Side-chain swaps in a minibinder against YfiR

The target is YfiR, an uncharacterized HTH-type transcriptional regulator from Bacillus subtilis.

Target sequence: MSPKVTKEHKDKRQAEILEAAKTVFKRKGFELTTMKDVVEESGFSRGGVYLYFSSTEEMFRRIIETGLDEGLRKLDKSAEHQSVWASISSYLDELTEGLRDVADTLAPVQFEYLVTAWRNEERRQYLEKRYDLFVERFSRLLQKGIDQGEFQPVQPLATIAKFFLNMNDGIIQNALYFDEEKADVSGLAESAKLYLKTVLQADEK

Starting binder sequence: MTKEEIAAEIREEFREFKEEVRELMAYTRRSMIAEGTDTADFDFEKFERQLREIEAEINAVISEGRVSLAAEAELDAKIDAVAMEFMAAVDAR

Modelled complex:
């Protein structure tokens, strides 16, 4: 089976355009970013960008989908080298450190994009797709912890995954909107650990 | 913007677009040859014709003194349509 040279070339060009788009989204937010902005940032021609993407919304959906997949793969790889609980606990510790610069990430842009999902069918379907992917992948990670004898859950895995996602998003929102003392990122991360340890009956100290 | 500035922008943007499409066609042709696939299974001539037709229209707009922001927008729409059709064909492979 020969590799597809055309696919590799396409993927490289798309990645270059998406990096330009990330820069603009971080600077202007989702709603104010235009195709013209991305064209100017990328150094490609207008037609060259449109060859790969029809809209900034398509670009943004690709960016957040790739980021979610990369984050989940990183967590999976961490669990290959340590316990599942240690991997989840390390993620929460790293979240606390990473959120000091939350305004310079795509998190505010993602929240901006999804705030209208309640009345935008296309964005709602996309939100549902991302939600389902996270729940499935995180549940599989928790199941690995069960299989290894780390966990004896007292709630359905999907429920645990959904609640964890909500806690994660709430912590990020607090970090975005409030100063360090009011946001209480560290306290909330410890609450997330307490919840998970309790409902998973994690056997680790 | 002057008519000269608009015309220069139209020419440069199309030149770069044409080069990217032709580069992708070259990659597609090489991939098909390496796979043992008949290159006739991808309609290279259709897309070359579409590029020539847009180039001819650009030349006519400029030579006939019809350069304007509106003419540029119409040409951009045609380029976008070719881009969408071309990538759909590439992706369908």
């Amino acid at each position: 089976m020969s590799p597809k040279v055309t696919k590799e070339h396409k993927d490289k060009r798309q990645a270059e355009i998406l990096e330009a788009a990330k820069t603009v989204f971080k600077r202007k937010g989702f709603e104010l970013t235009t195709m013209k902005d991305v064209v100017e940032e990328s150094g490609f021609s207008r037609g060259g960008v449109y060859l790969y993407f029809s809209s900034t919304e398509e670009m943004f959906r690709r960016i957040i989908e790739t980021g979610l997949d990369e984050g989940l793969r990183k967590l999976d790889k961490s669990a290959e080298h340590q316990s599942v609980w240690a991997s989840i606990s390390s993620y929460l510790d790293e979240l606390t450190e990473g959120l000091r610069d939350v305004a310079d990430t795509l998190a505010p842009v993602q929240f901006e994009y999804l705030v209208t999902a309640w009345r935008n069918e296309e964005r709602r379907q996309y939100l549902e797709k991302r939600y389902d992917l996270f729940v499935e992948r995180f549940s599989r990670l928790l199941q690995k912890g069960i299989d290894q004898g780390e966990f004896q859950p007292v709630q359905p895995l999907a429920t645990i995954a959904k609640f964890f996602l909500n806690m994660n998003d709430g912590i990020i929102q607090n970090a975005l909107y409030f100063d360090e003392e009011k946001a209480d990122v560290s306290g909330l991360a410890e609450s997330a650990k307490l919840y998970l340890k309790t409902v998973l009956q994690a056997d680790e100290k | 913007m002057t008519k000269e500035e608009i015309a220069a922008e139209i020419r440069e943007e199309f030149r770069e677009f044409k080069e990217e499409v032709r580069e992708l066609m070259a990659y597609t042709r090489r991939s098909m040859i390496a796979e043992g696939t008949d290159t006739a299974d991808f309609d290279f001539e259709k897309f070359e014709r579409q590029l020539r037709e847009i180039e001819a229209e650009i030349n006519a707009v400029i030579s006939e003194g019809r350069v304007s922001l509106a003419a540029e927008a119409e040409l951009d729409a045609k380029i976008d349509a070719v881009a969408m059709e071309f990538m759909a064909a590439v992706d369908a492979r």

All structures and effects described here come from a prediction model rather than measurement, and real binding may differ.

What happens when the starting binder takes F to Y at position 17 and E to Q at position 20, both in helix 1?

Result: The design is less likely to bind, by the model. It gains a hydroxyl and loses a negative charge, but neither it nor the start is placed reliably on the target, so contacts cannot say why. The start remains the current lead.

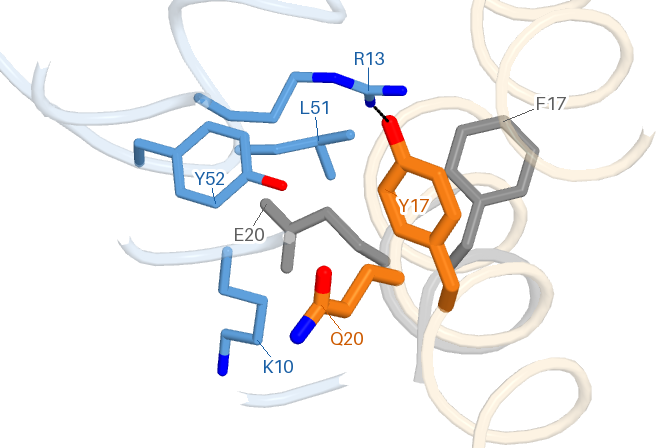
Binder swaps F to Y at position 17 and E to Q at position 20 (old side chains gray, new orange), with target K10, R13, L51 and Y52 (blue) and the old binder laid onto the new pose. Only one of the repeated predictions is pictured each time, with dashes for its possible hydrogen bonds; the text counts only contacts that most of the models share.

What about Y to S at position 27, in helix 1, with R to W at position 93, the binder's tail?

Result: The pair is predicted to be damaging. One aromatic ring goes and another arrives, with no dependable pose to show which matters.

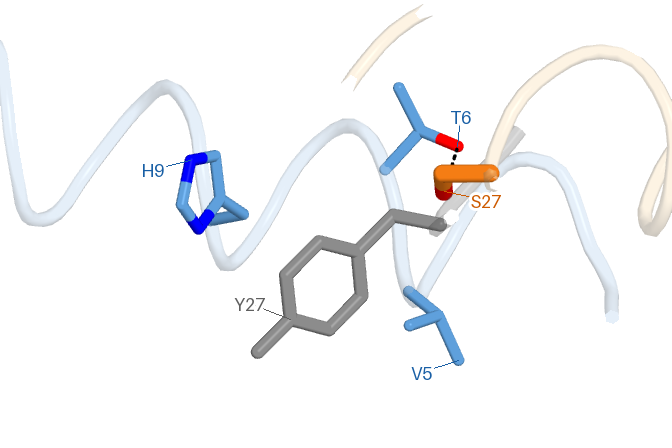
Y to S at position 27, with target V5, T6 and H9.

How do E to Q at position 13, in helix 1, and I to H at position 79, in helix 3, fare?

Result: The model finds binding less likely. Histidine is more polar than isoleucine and might disturb helix packing, but the docking stays uncertain.

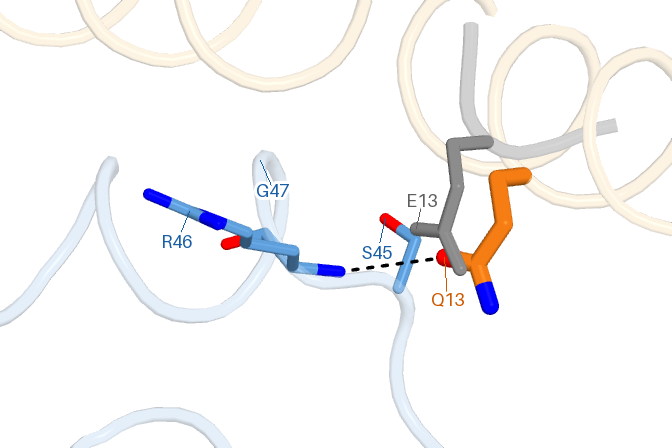
E to Q at position 13, with target S45, R46 and G47.

What follows from E to L at position 16, in helix 1, and V to Q at position 90, in helix 3?

Result: The swaps are predicted to be tolerated. Opposite changes in polarity leave the pose unsettled, and neither is kept.

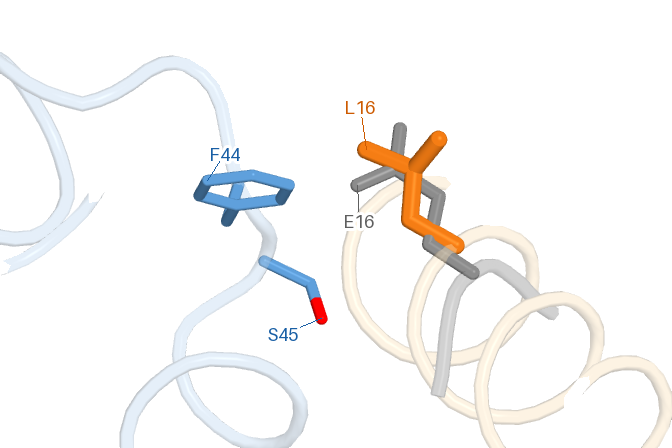
E to L at position 16, with target F44 and S45.

What if F to Y at position 17 comes with D to G at position 76, in helix 3?

Result: By the model, this design is probably less likely to bind. Glycine tends to destabilize helices, though no trustworthy contacts support an explanation.

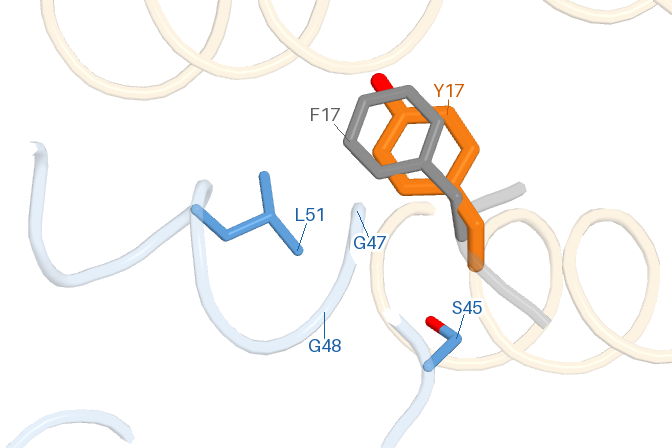
F to Y at position 17, with target S45, G47, G48 and L51.

How does helix 3 take D to M at position 80 and M to E at position 87?

Result: Predicted binding is about unchanged. In effect an acid and a methionine trade places, and the binder still lacks a clear site.

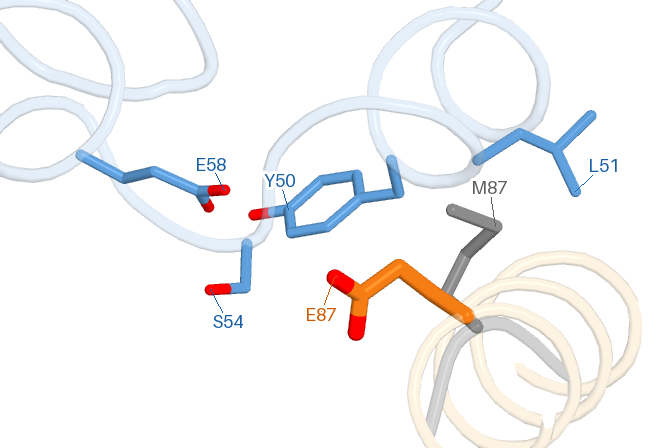
M to E at position 87, old binder overlaid on the new pose, with target Y50, L51, S54 and E58.

What do E to I at position 20 and L to N at position 24 do in helix 1?

Result: Together they are predicted to be damaging. Asparagine suits a helix less than leucine does, a possible cause that the uncertain pose cannot confirm.

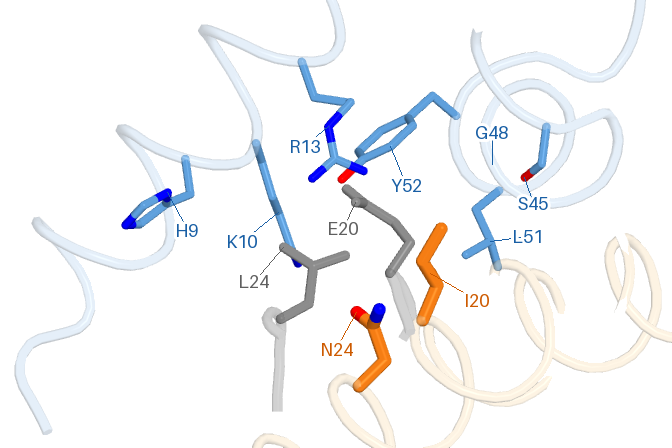
E to I at position 20 and L to N at position 24, with target residues including H9, R13, S45 and L51.

What comes of Y to F at position 27 with A to S at position 83, in helix 3?

Result: The design is about as likely to bind, by the model. Removing one hydroxyl and adding another does not settle the docking.

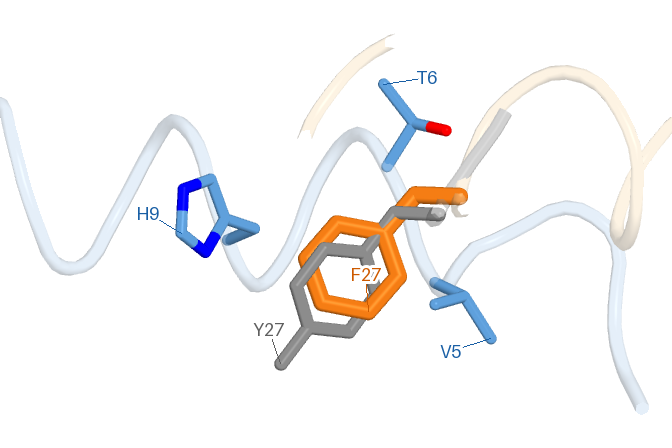
Y to F at position 27, with target V5, T6 and H9.

And E to Y at position 20 with D to E at position 76?

Result: Binding becomes less likely in the model. Both side chains grow, but there are no reliable contacts to interpret. The start is still the current lead.

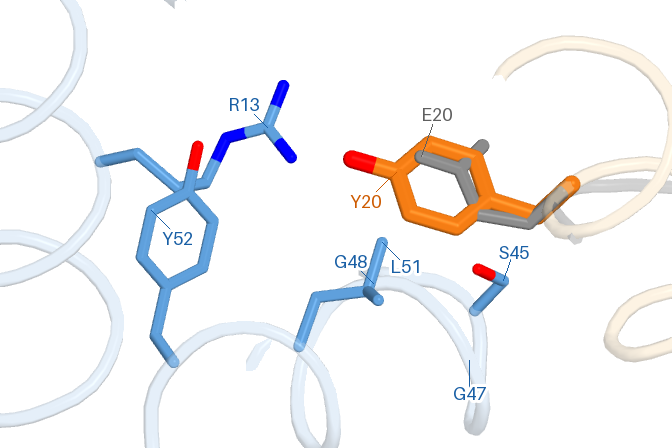
E to Y at position 20, old binder overlaid on the new pose, with target residues including R13, S45 and L51.

What is the effect of E to D at position 13 with D to I at position 80?

Result: This design is far more likely to bind, by the model, and becomes the current lead. A definite pose appears. Binder D13 rests against target S45 and hydrogen-bonds to the backbone of target R46, while binder I80 lies against target Y50. A short acid plausibly suits that backbone, and a hydrocarbon should suit the tyrosine ring better than a charge, though neither swap is tested alone.

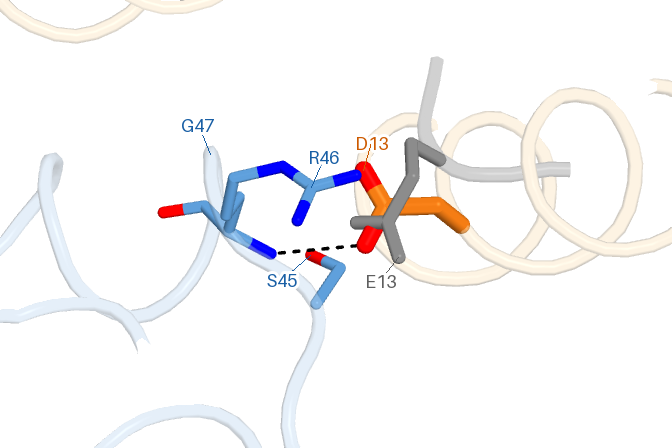
E to D at position 13, with target S45, R46 and G47.

How does the current lead respond to E to W at position 23, in helix 1, and I to N at position 79?

Result: The swaps are predicted to be damaging. Binder E23 touches target H9 and forms a salt bridge with target R13; tryptophan reaches target V5 and H9 but cannot pair charges. Position 79 loses its faint contact with target G47. The pose shifts, bringing binder E16 against target F44 and S45, while binder D13 loses its backbone bond and binder L24 and Y27 leave target H9.

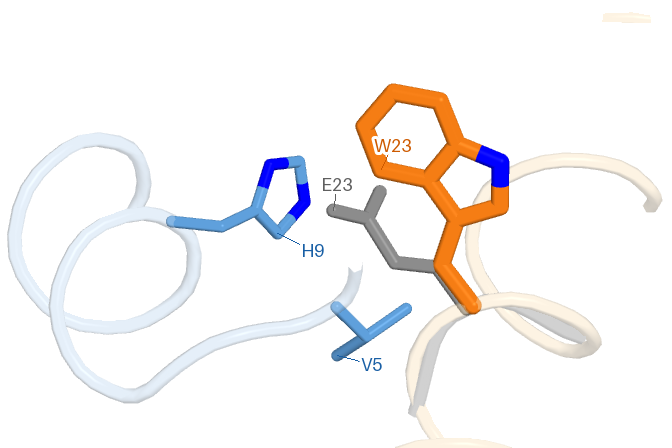
E to W at position 23, old binder overlaid on the new pose, with target V5 and H9.

What about F to Q at position 17 with E to N at position 23?

Result: The model makes binding far less likely, and no longer places the binder reliably. In the current lead, F17 covers target G47 and L51 and bonds through its backbone to target S45. Removing both that nonpolar cover and the charge facing target R13 may be too costly.

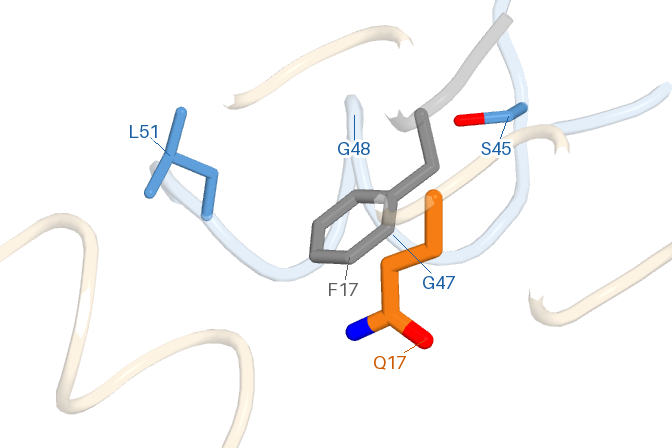
F to Q at position 17, with target S45, G47, G48 and L51.

How do V to Y at position 21, in helix 1, and I to M at position 80 compare?

Result: The pair is predicted to be damaging. Binder V21 sits against target L51, which the larger tyrosine only grazes. Methionine keeps target Y50 and adds S54. Binder E9 and D13 gain bonds to target R46 and S45 respectively, but binder E23 and L24 leave target H9 and the bridge to target R13 breaks, suggesting that helix 1 sits less evenly.

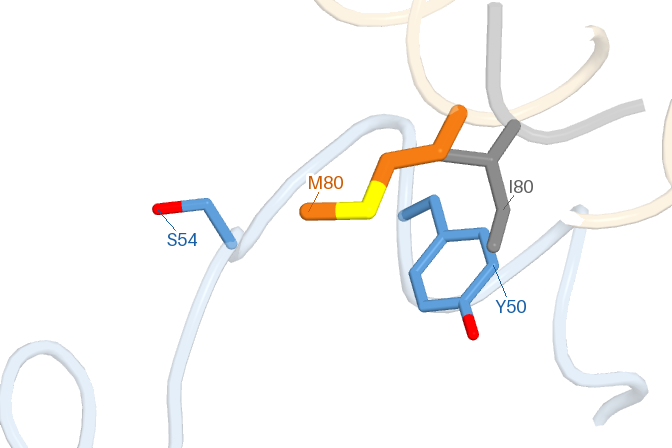
I to M at position 80, with target Y50 and S54.

What if T to Y at position 28, in helix 1, accompanies I to N at position 80?

Result: This design is far less likely to bind, by the model, and its docking becomes uncertain. Binder T28 only brushes target T6, yet a ring may not fit there. Polar asparagine may also replace isoleucine poorly against target Y50.

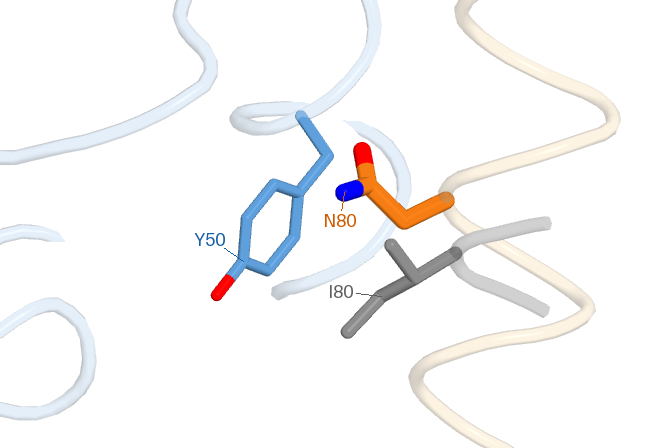
I to N at position 80, with target Y50.

What do T to S at position 28 and R to I at position 30 do in helix 1?

Result: They are predicted to be tolerated, and are not kept. Serine brushes target T6 as threonine does. Binder I30 meets target M1, where arginine has no steady partner, and binder M84 meets target Y50. These gains may offset lost salt bridges to target R13 and R46 and reduced packing against target H9.

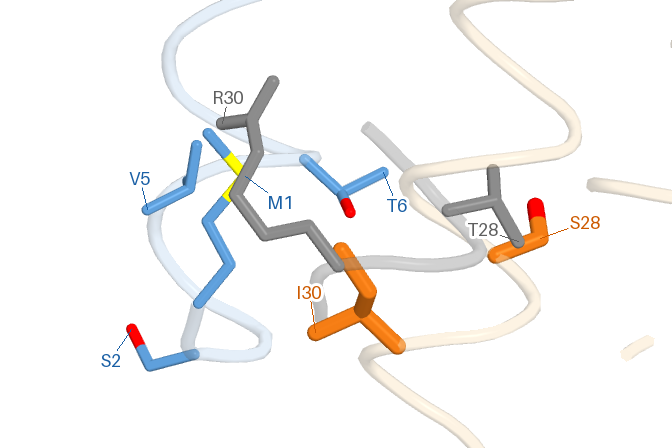
R to I at position 30 and T to S at position 28, with target M1, S2, V5 and T6.

What follows from Y to F at position 27 with S to D at position 31, also in helix 1?

Result: The pair is predicted to be advantageous and joins the current lead. Binder S31 merely touches target S2, whereas D31 contacts target P3 and V5 and hydrogen-bonds to the V5 and T6 backbone and the T6 side chain. Binder F27 retains tyrosine's contacts with target V5 and H9 and adds T6, which also bonds to the backbone of binder F27 and T28. Aspartate is a natural partner for exposed amides near a helix's start, a plausible but unisolated contribution.

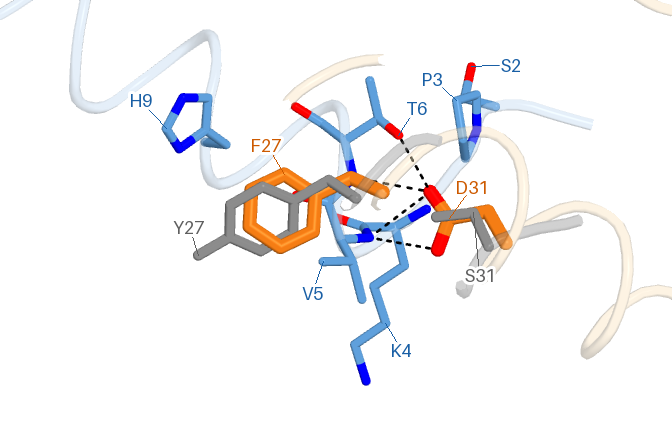
S to D at position 31 and Y to F at position 27, with target S2 through T6 and H9.

How do D to Y at position 31 and M to Y at position 87 fare?

Result: They are predicted to be severely damaging, and no dependable pose remains. Tyrosine probably cannot reproduce aspartate's bonds to target V5 and T6. Its rigid ring may also fit badly where binder M87 nestles among target K10, L51 and Y52.

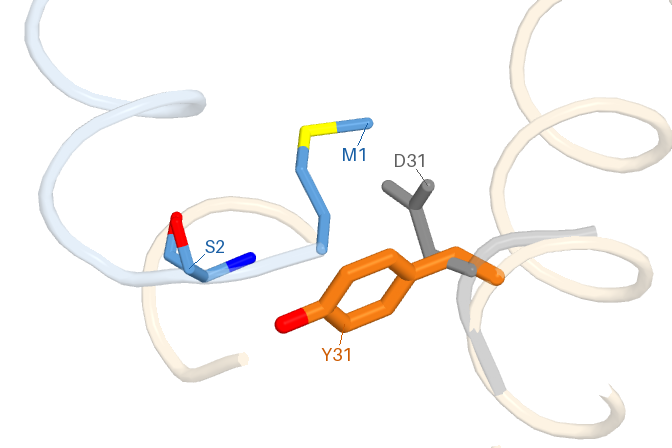
D to Y at position 31, old binder overlaid on the new pose, with target M1 and S2.

What comes of E to K at position 16 with E to Q at position 72, in helix 3?

Result: The design is more likely to bind, by the model, and becomes the current lead. Position 16 still touches target S45, but its hydrogen bond moves from the backbone of S45 to that of target G43; lysine can donate to a carbonyl. Binder A83 gains contact with target G47. Position 72 has no steady partner before or after, though its lost charge could matter indirectly.

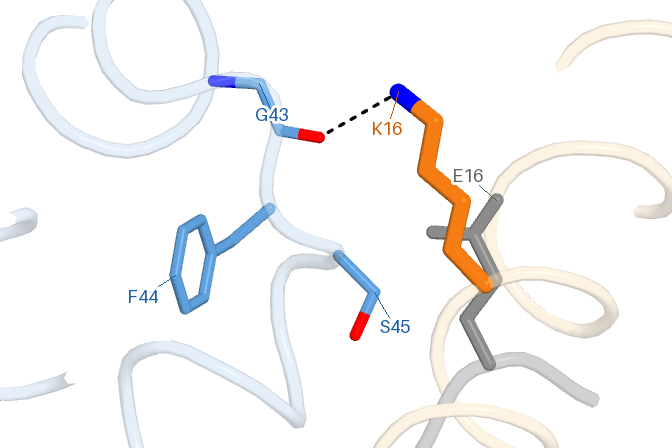
E to K at position 16, with target G43, F44 and S45.

What about K to L at position 16 with M to I at position 87?

Result: The swaps are predicted to be tolerated, and the current lead stays. Leucine keeps target S45 without the G43 bond, and isoleucine keeps target L51 without K10 or Y52. The contacts do not explain why these losses cost so little.

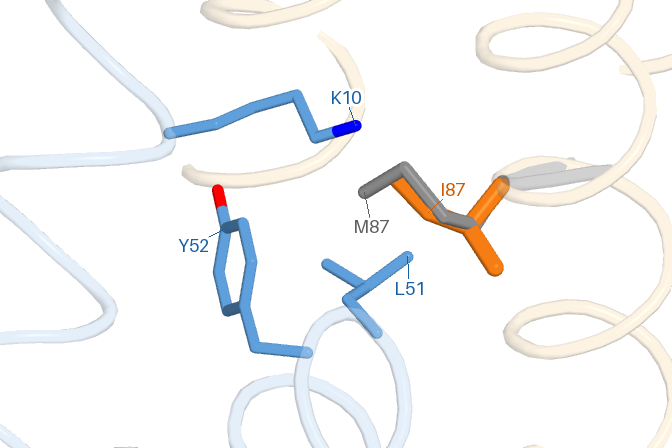
M to I at position 87, with target K10, L51 and Y52.

The best design overall carries D13, K16, F27, D31, Q72 and I80, and by the model is far more likely to bind than the start.

Final sequence: MTKEEIAAEIREDFRKFKEEVRELMAFTRRDMIAEGTDTADFDFEKFERQLREIEAEINAVISEGRVSLAAQAELDAKIIAVAMEFMAAVDAR

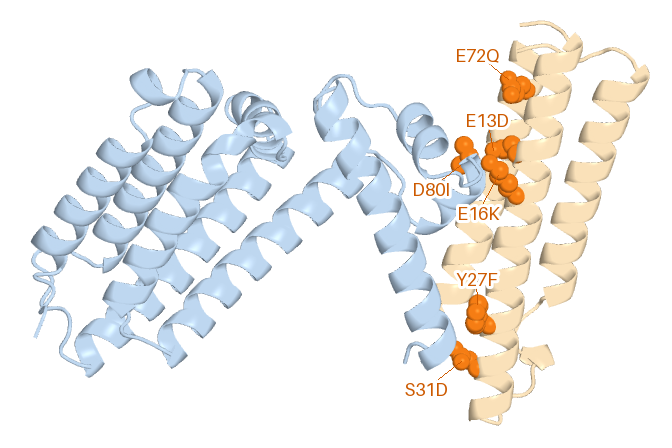
The final complex, target pale blue and binder pale orange, with side chains that differ from the start as orange spheres.

The predictions favor short acids at binder positions 13 and 31, bonding to the target backbone at R46 and at V5 and T6. They favor nonpolar packing too: binder F17 on target G47, F27 on target V5, T6 and H9, and I80 on target Y50. In support, binder E20 bonds to target S45, binder L24 meets target H9, binder A83 and M87 cover target L51, and binder E23 and D91 pair with target R13 and K10. Lysine at 16 and methionine at 87 are suitable, as are leucine and isoleucine together.

Because every swap comes paired, single-position preferences remain inferences. With that caution, the predictions favor keeping the acid at 23 and avoiding polar amides at 17, 24, 79 and 80 and bulky tyrosines at 21, 28, 31 and 87.